Engineer: The target is a putative 4-hydroxy-4-methyl-2-oxoglutarate aldolase.

Target sequence: MEFQTADLCDANESRVKIVSPMFRSYGGRGAFCGRITTLKVFEDNSLVRTALEGPGQGKVLVVDGGGSMRCALVGDQLALLGVKNQWAGVIVYGCIRDSKAIGTMELGVFALGSHPLKSIKKGAGDVDIAVTFGGVTFTPGHFIYADEDGVVVSESSLL

Starting minibinder: SNPKYKLPPEEQKEYDKQYIKHRLIRAIEIGDKEEFRKLMRKLVELLRDDPAALAKILDEIARQ

A model of the two together, with the target as the first chain:
């Protein structure tokens, strides 16, 4: 679906929450939207892999990585899973790596930055819980819209 | 939470402490007062029975 976050805000002022400016776009898809599914992890990408191995169904995976700037939660292998399994995108409150490769993929990837170190794999975290960052709560099943101007969320579809 | 995704208790407590610590550092950096307040409450709830650990992690945050 075609959209611009600025237009969504103009048309839906009372229905949108706007994430504070903080993300960079790394994926080959500069604008993406879908239903939210969430992870809360800290420097451990086991559950990120598990989620992206599942059917995306055009959803957006919102990864609360605690804002850690010490390692990457998503690299090219996990991003390829996102493409393969029909995810619309991944938003990472934390870092990614392999940005050159990820930039060639038909997937939205927003993150705080890039970091060359991988995360650990102990399988810790929480799945499908509400997470909060950037002044916004991301609730599983709600909607997210991301483009070059920012990220907005809504309880119901704006399109 | 799902037990399948939990670490052994001591490791899980350290994991939770580090998550909250890094979130607090970020909230301070960007001046997010409401997020800071929420995270401080969570930190105290996690460590209320261990004042020495609470003091130590607050010192670590302050050095950032």
């Amino acid at each position: 679906m075609e959209f611009q976050t600025a237009d969504l805000c103009d048309a839906n002022e009372s229905r949108v929450k706007i994430v504070s400016p903080m993300f960079r776009s790394y994926g080959g898809r500069g604008a993406f939207c879908g239903r939210i599914t969430t992870l809360k992890v800290f420097e451990d990408n086991s559950l990120v892999r598990t989620a992206l191995e599942g059917p995306g169904q055009g959803k957006v995976l919102v990864v609360d990585g605690g804002g850690s700037m010490r390692c990457a939660l998503v690299g090219d292998q996990l991003a390829l899973l996102g493409v393969k399994n029909q995810w619309a995108g991944v938003i990472v409150y934390g870092c990614i790596r392999d940005s050159k490769a990820i930039g060639t993929m038909e997937l939205g990837v927003f993150a705080l930055g890039s970091h060359p170190l991988k995360s650990i794999k102990k399988g810790a975290g929480d799945v499908d819980i509400a997470v909060t960052f950037g002044g916004v709560t991301f609730t599983p099943g709600h909607f997210i819209y991301a483009d070059e101007d920012g990220v907005v969320v809504s309880e119901s579809s704006l399109l | 939470s799902n037990p399948k995704y939990k670490l052994p208790p001591e490791e899980q407590k350290e994991y939770d402490k580090q998550y909250i610590k890094h979130r607090l550092i970020r909230a301070i950096e960007i001046g997010d007062k409401e997020e800071f307040r929420k995270l401080m409450r969570k930190l105290v709830e996690l460590l209320r029975d261990d004042p020495a650990a609470l003091a130590k992690i607050l010192d670590e945050i302050a050095r950032q």

Analyst: All structures and binding outcomes here are computational predictions, and none has been measured.

Engineer: The first trial is H22F. In the binder's first helix, H22 rests against target F42 and R70. What does phenylalanine do there?

Analyst: Predicted binding is much weaker, and the binder has no reliable placement. Both side chains are aromatic, so histidine's smaller size or polarity probably matters here.

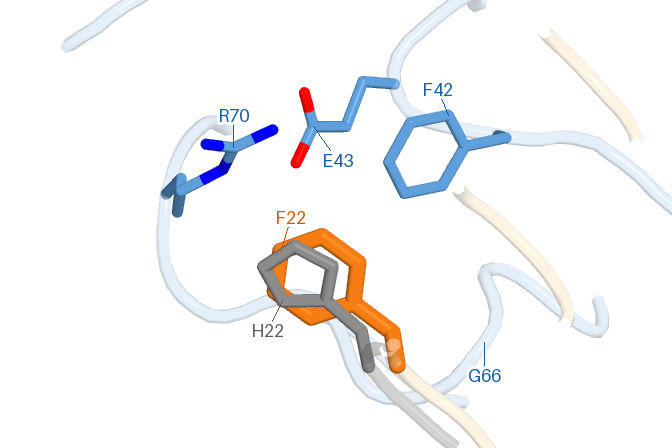
H22F is shown with the old side chain gray, the new one orange, and target F42, E43, G66 and R70 blue. In every panel, a dashed line is a polar contact in that particular model; the discussion ignores those that don't recur across predictions.

Engineer: And R23Y? Binder R23 forms a salt bridge with target D64, contacts G66 and Y93, and hydrogen-bonds to the T132 backbone.

Analyst: This mutation is expected to reduce affinity, and the pose becomes uncertain. Tyrosine can donate a hydrogen bond but has no positive charge to pair with D64, a likely cause.

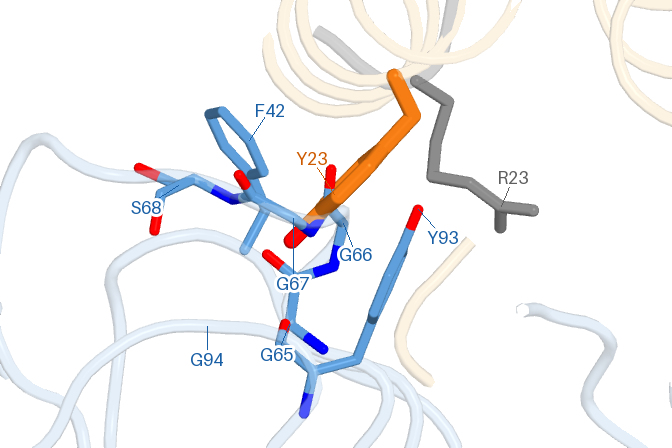
R23Y is overlaid on the earlier pose, near target F42, G66 and Y93.

Engineer: Binder Y15 lies against target V41, F42 and A124 and hydrogen-bonds to the F42 backbone. How does Y15N fare?

Analyst: Predicted binding is far weaker, with no dependable arrangement of the complex. Asparagine is probably too short to reach the same backbone or cover the surface beneath the ring.

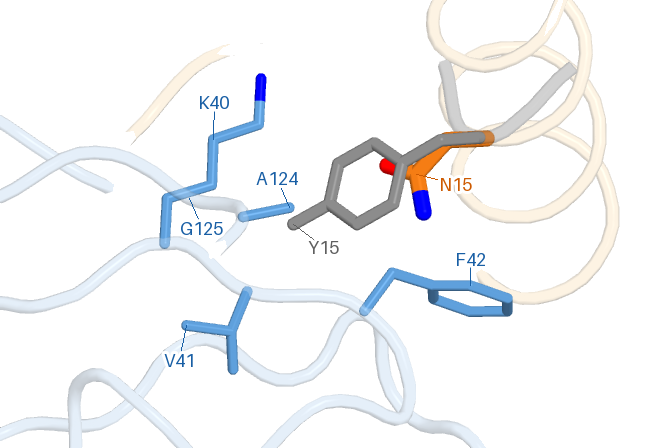
Y15N is shown with target V41, F42 and A124.

Engineer: What about Y19F? Binder Y19 sits among target K40, F42, D64 and G66, with a hydrogen bond to D64.

Analyst: Expected affinity falls, and the new contacts cannot be assigned with confidence. Only the hydroxyl is removed, which suggests that its bond to D64 helps hold the helix in place.

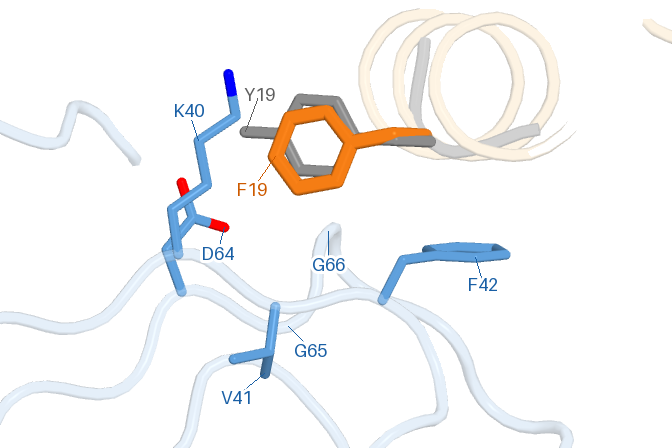
Y19F appears beside target K40, F42, D64 and G66.

Engineer: Further along that helix, binder R26 leans on target Y93 and L112. What happens with R26T?

Analyst: Predicted binding weakens sharply, leaving the binder's position unclear. Arginine's long side chain provides packing surface as well as charge, and short, branched threonine likely cannot span the gap.

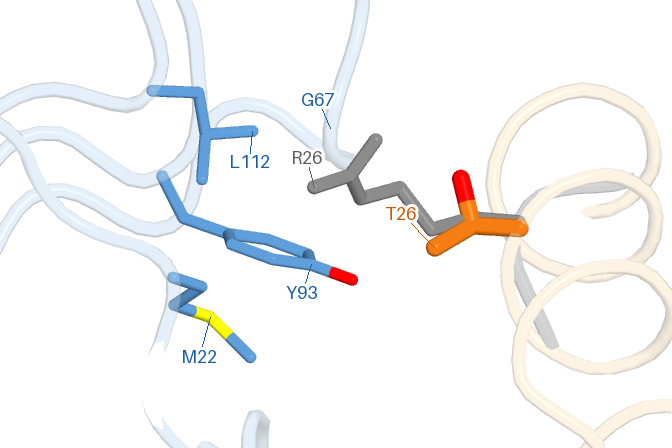
R26T is superimposed on the earlier pose, with target M22, G67, Y93 and L112.

Engineer: R23F returns to the binder arginine that pairs with target D64 and bonds to the T132 backbone. What is the result?

Analyst: It is expected to reduce affinity greatly, and no trustworthy pose emerges. Both aromatic replacements give up the charge. Phenylalanine also lacks any side-chain hydrogen bonding, which may explain why it costs more than tyrosine.

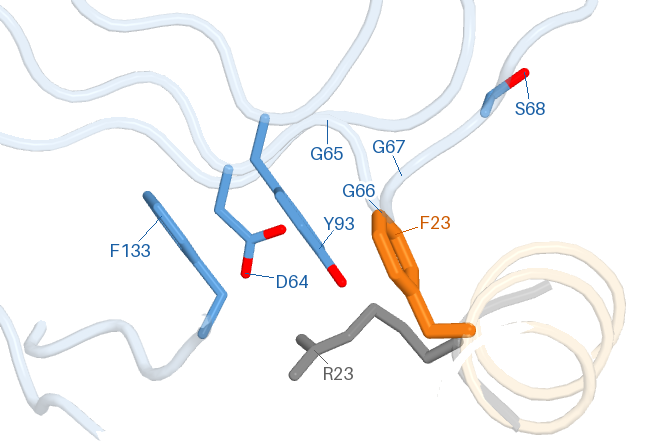
R23F is laid onto the earlier pose beside target D64, G66 and Y93.

Engineer: How about Y19W, at the binder tyrosine that contacts target F42 and hydrogen-bonds to D64?

Analyst: Predicted binding is much weaker, and the docking is unresolved. Like phenylalanine, tryptophan lacks the hydroxyl, and its larger ring system may also crowd the site.

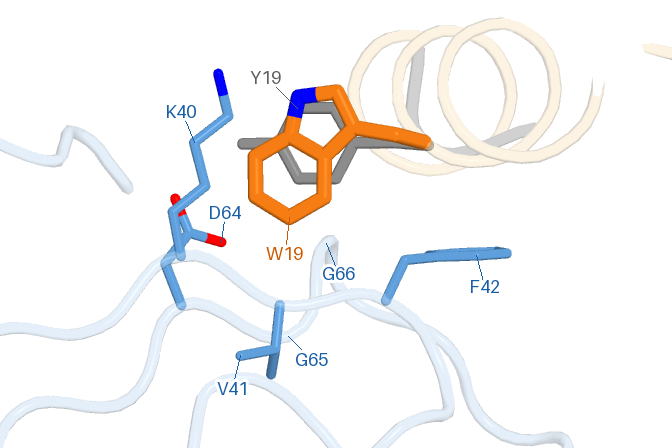
Y19W is drawn among target K40, F42, D64 and G66.

Engineer: The starting sequence is still the best design so far. What does I28L do, at a first-helix binder position with no lasting target contact?

Analyst: Predicted binding is stronger, so I28L is carried forward. Leucine makes no consistent contact either, so the contacts don't explain the gain. Its greater tendency to form a helix might contribute.

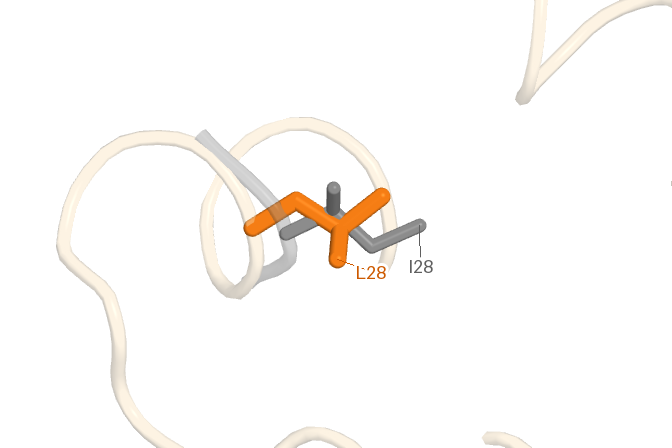
I28L is shown with no target residue close enough to draw.

Engineer: With I28L in place, the next trial is K4E. Binder K4 is in the opening loop and has no regular partner on the target. Does reversing its charge matter?

Analyst: It is expected to enhance affinity, and K4E is kept. The glutamate only grazes target G123, which hardly accounts for the result. A longer-range electrostatic effect is possible.

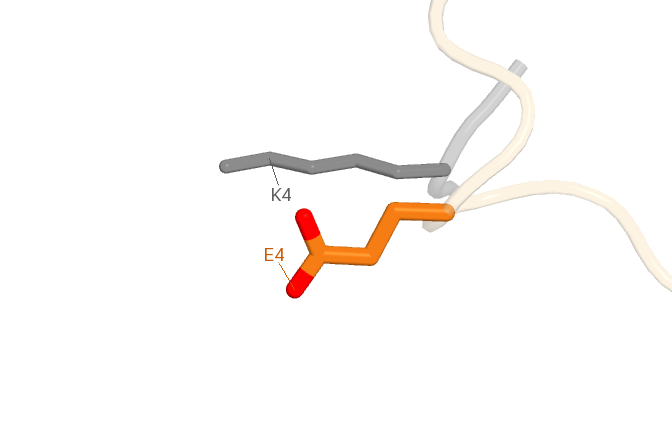
K4E appears without target residues, none being near enough to include.

Engineer: Binder D32, in the loop between the first two helices, just brushes target G135. What does D32V do on top of K4E/I28L?

Analyst: Predicted binding is much stronger, making K4E/I28L/D32V the best design so far. V32 settles against target G134. Elsewhere, binder I30 gains contacts with target M22 and Y93, and binder R26 regains its contact with target L112. Valine is easier to bury against a glycine than a charged aspartate is, which may let this end of the helix sit closer.

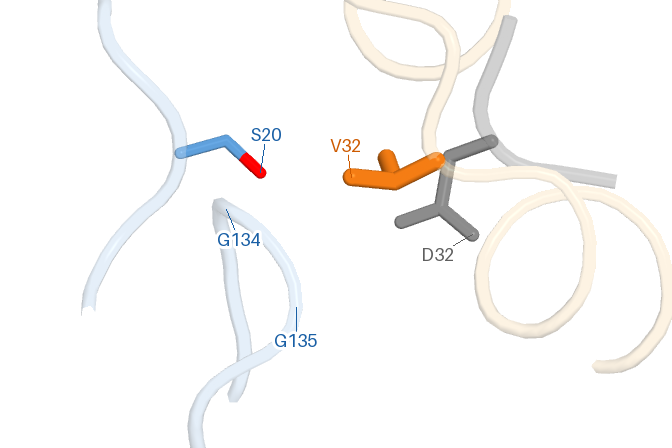
D32V is shown near target S20, G134 and G135.

Engineer: In that design, binder R26 contacts target G67, Y93 and L112 and hydrogen-bonds to the G67 backbone. What about R26Y?

Analyst: Expected affinity drops steeply, and the binder cannot be placed reliably. Since neither threonine nor tyrosine substitutes, the site seems to favor arginine's combination of reach, flexibility and hydrogen-bond donors.

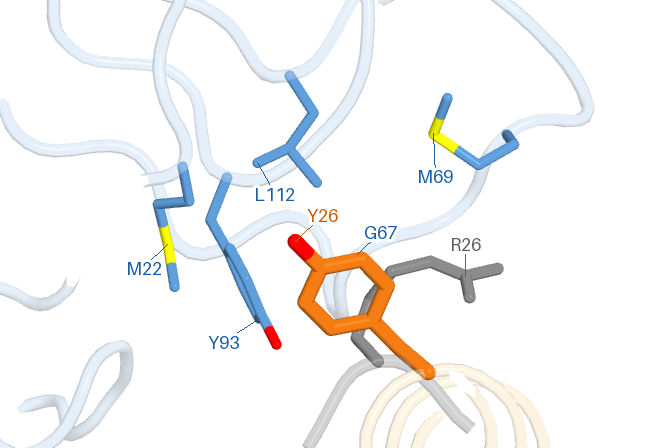
R26Y appears with target G67, Y93 and L112.

Engineer: In the binder's second helix, E35 now lies against target F133 and hydrogen-bonds to the backbone of G134 and G135. How does E35R fare?

Analyst: Predicted binding is far weaker, with no convincing pose. Glutamate probably accepts hydrogen bonds from that loop's backbone NH groups, which arginine's side chain cannot do.

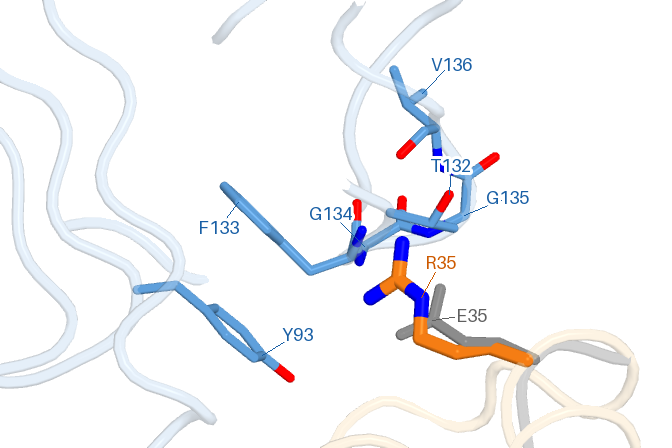
E35R is overlaid on the earlier pose, next to target F133, G134 and G135.

Engineer: And E35Q, at the same binder glutamate facing target F133, G134 and G135?

Analyst: This too is expected to reduce affinity greatly. Q35 only skims target T132, and three other contacts disappear: binder R26 with target L112, binder I30 with target Y93, and binder V32 with target G134. Glutamine is nearly the same size as glutamate, so the charged carboxylate appears to anchor this whole region.

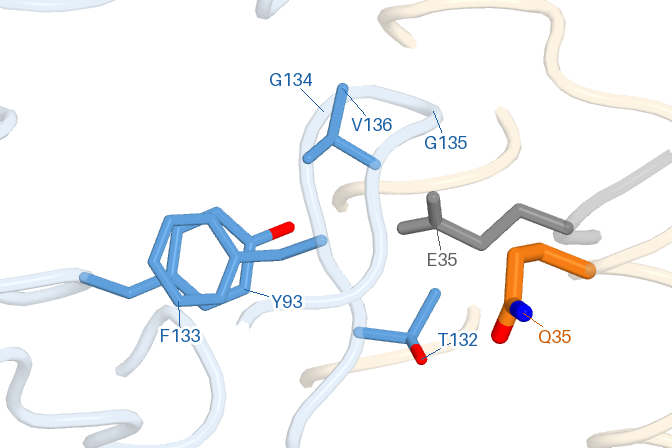
E35Q is drawn beside target T132, F133, G134 and G135.

Engineer: Binder E11, early in the first helix, makes a salt bridge with target K122. What does E11Q do?

Analyst: Predicted binding is essentially unchanged, and E11 stays. Q11 makes only glancing contact with K122, so the salt bridge seems to add little, perhaps because water competes for both charges.

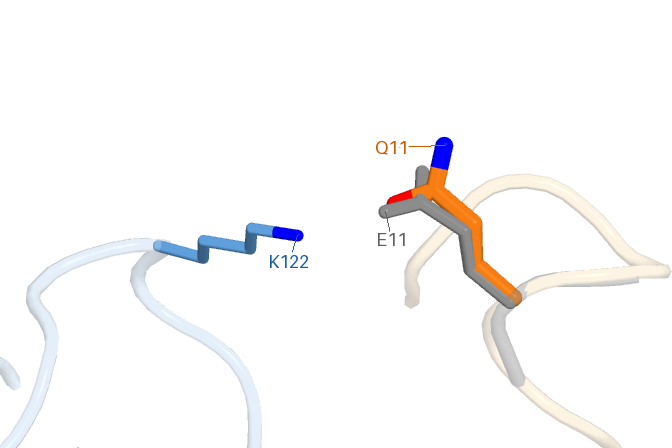
E11Q is shown with target K122.

Engineer: Binder I30 nestles against target M22 and Y93. What happens with I30M?

Analyst: Predicted binding is weaker. M30 still meets target M22 but loses Y93, and binder V32 loses target G134. Compact, branched isoleucine may fill this spot better than flexible methionine.

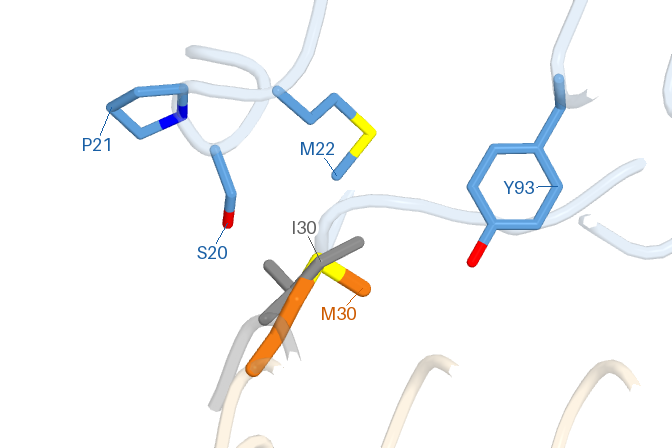
I30M appears near target S20, P21, M22 and Y93.

Engineer: In the binder's opening loop, Y5 touches target L47 and V127 and shares a backbone-to-backbone hydrogen bond with G125. What about Y5H?

Analyst: Expected affinity is about the same, so Y5 remains. Histidine loses V127 but keeps the L47 contact and the backbone bond, which may be the more useful interactions.

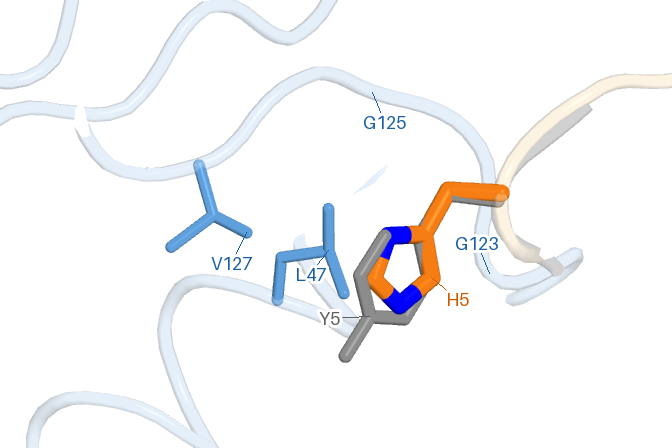
Y5H is drawn with target L47, G125 and V127.

Engineer: What does E11R do at the binder glutamate paired with target K122?

Analyst: It is expected to reduce affinity. R11 finds no stable partner, binder L7 loses target K122, and binder I30 loses target Y93. Because neutral glutamine is tolerated, repulsion from K122 is a likelier cause than the missing salt bridge.

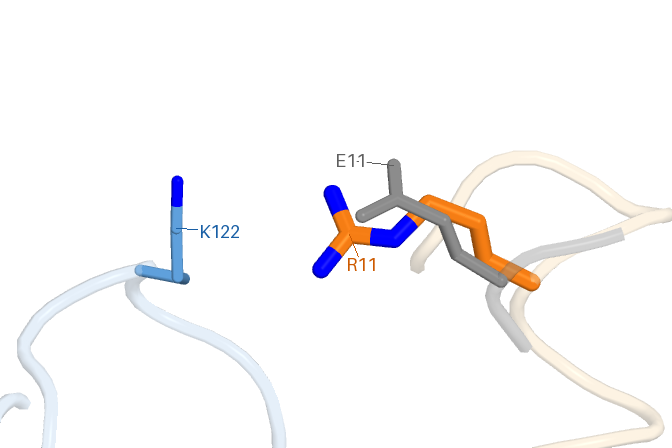
E11R is shown beside target K122.

Engineer: Which design is best overall?

Analyst: K4E/I28L/D32V, which has much stronger predicted binding than the start and a confidently modelled interface.

Final sequence: SNPEYKLPPEEQKEYDKQYIKHRLIRALEIGVKEEFRKLMRKLVELLRDDPAALAKILDEIARQ

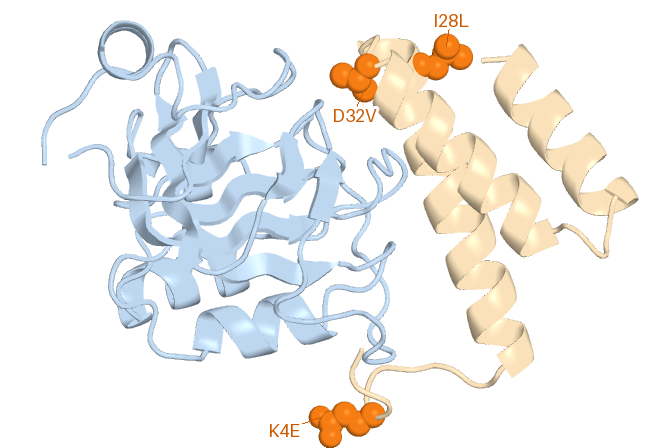
The whole final complex shows the target in pale blue and the binder in pale orange, with the K4E/I28L/D32V side chains as orange spheres.

Engineer: What does this target want from a binder?

Analyst: The predictions favor a helix whose side chains both pack and hydrogen-bond. Around target F42, that means binder Y15 bonding to the backbone, Y19 offering its hydroxyl to target D64, and histidine at 22. They also favor two binder arginines, R23 for target D64 and T132, and R26 for target G67, Y93 and L112. Beyond these, they favor branched hydrophobic residues, binder I30 on target M22 and Y93 and binder V32 on target G134, with binder E35's carboxylate facing the target backbone at G134 and G135. Binder E4 and L28 are preferred for less clear reasons.

On the binder, the predictions tolerate histidine at 5 and glutamine at 11. They argue against shortening 15 or 26, swapping the rings at 19 or 22, placing aromatics at 23 or 26, using methionine at 30, giving up the negative charge at 35, or putting a positive charge at 11, opposite target K122.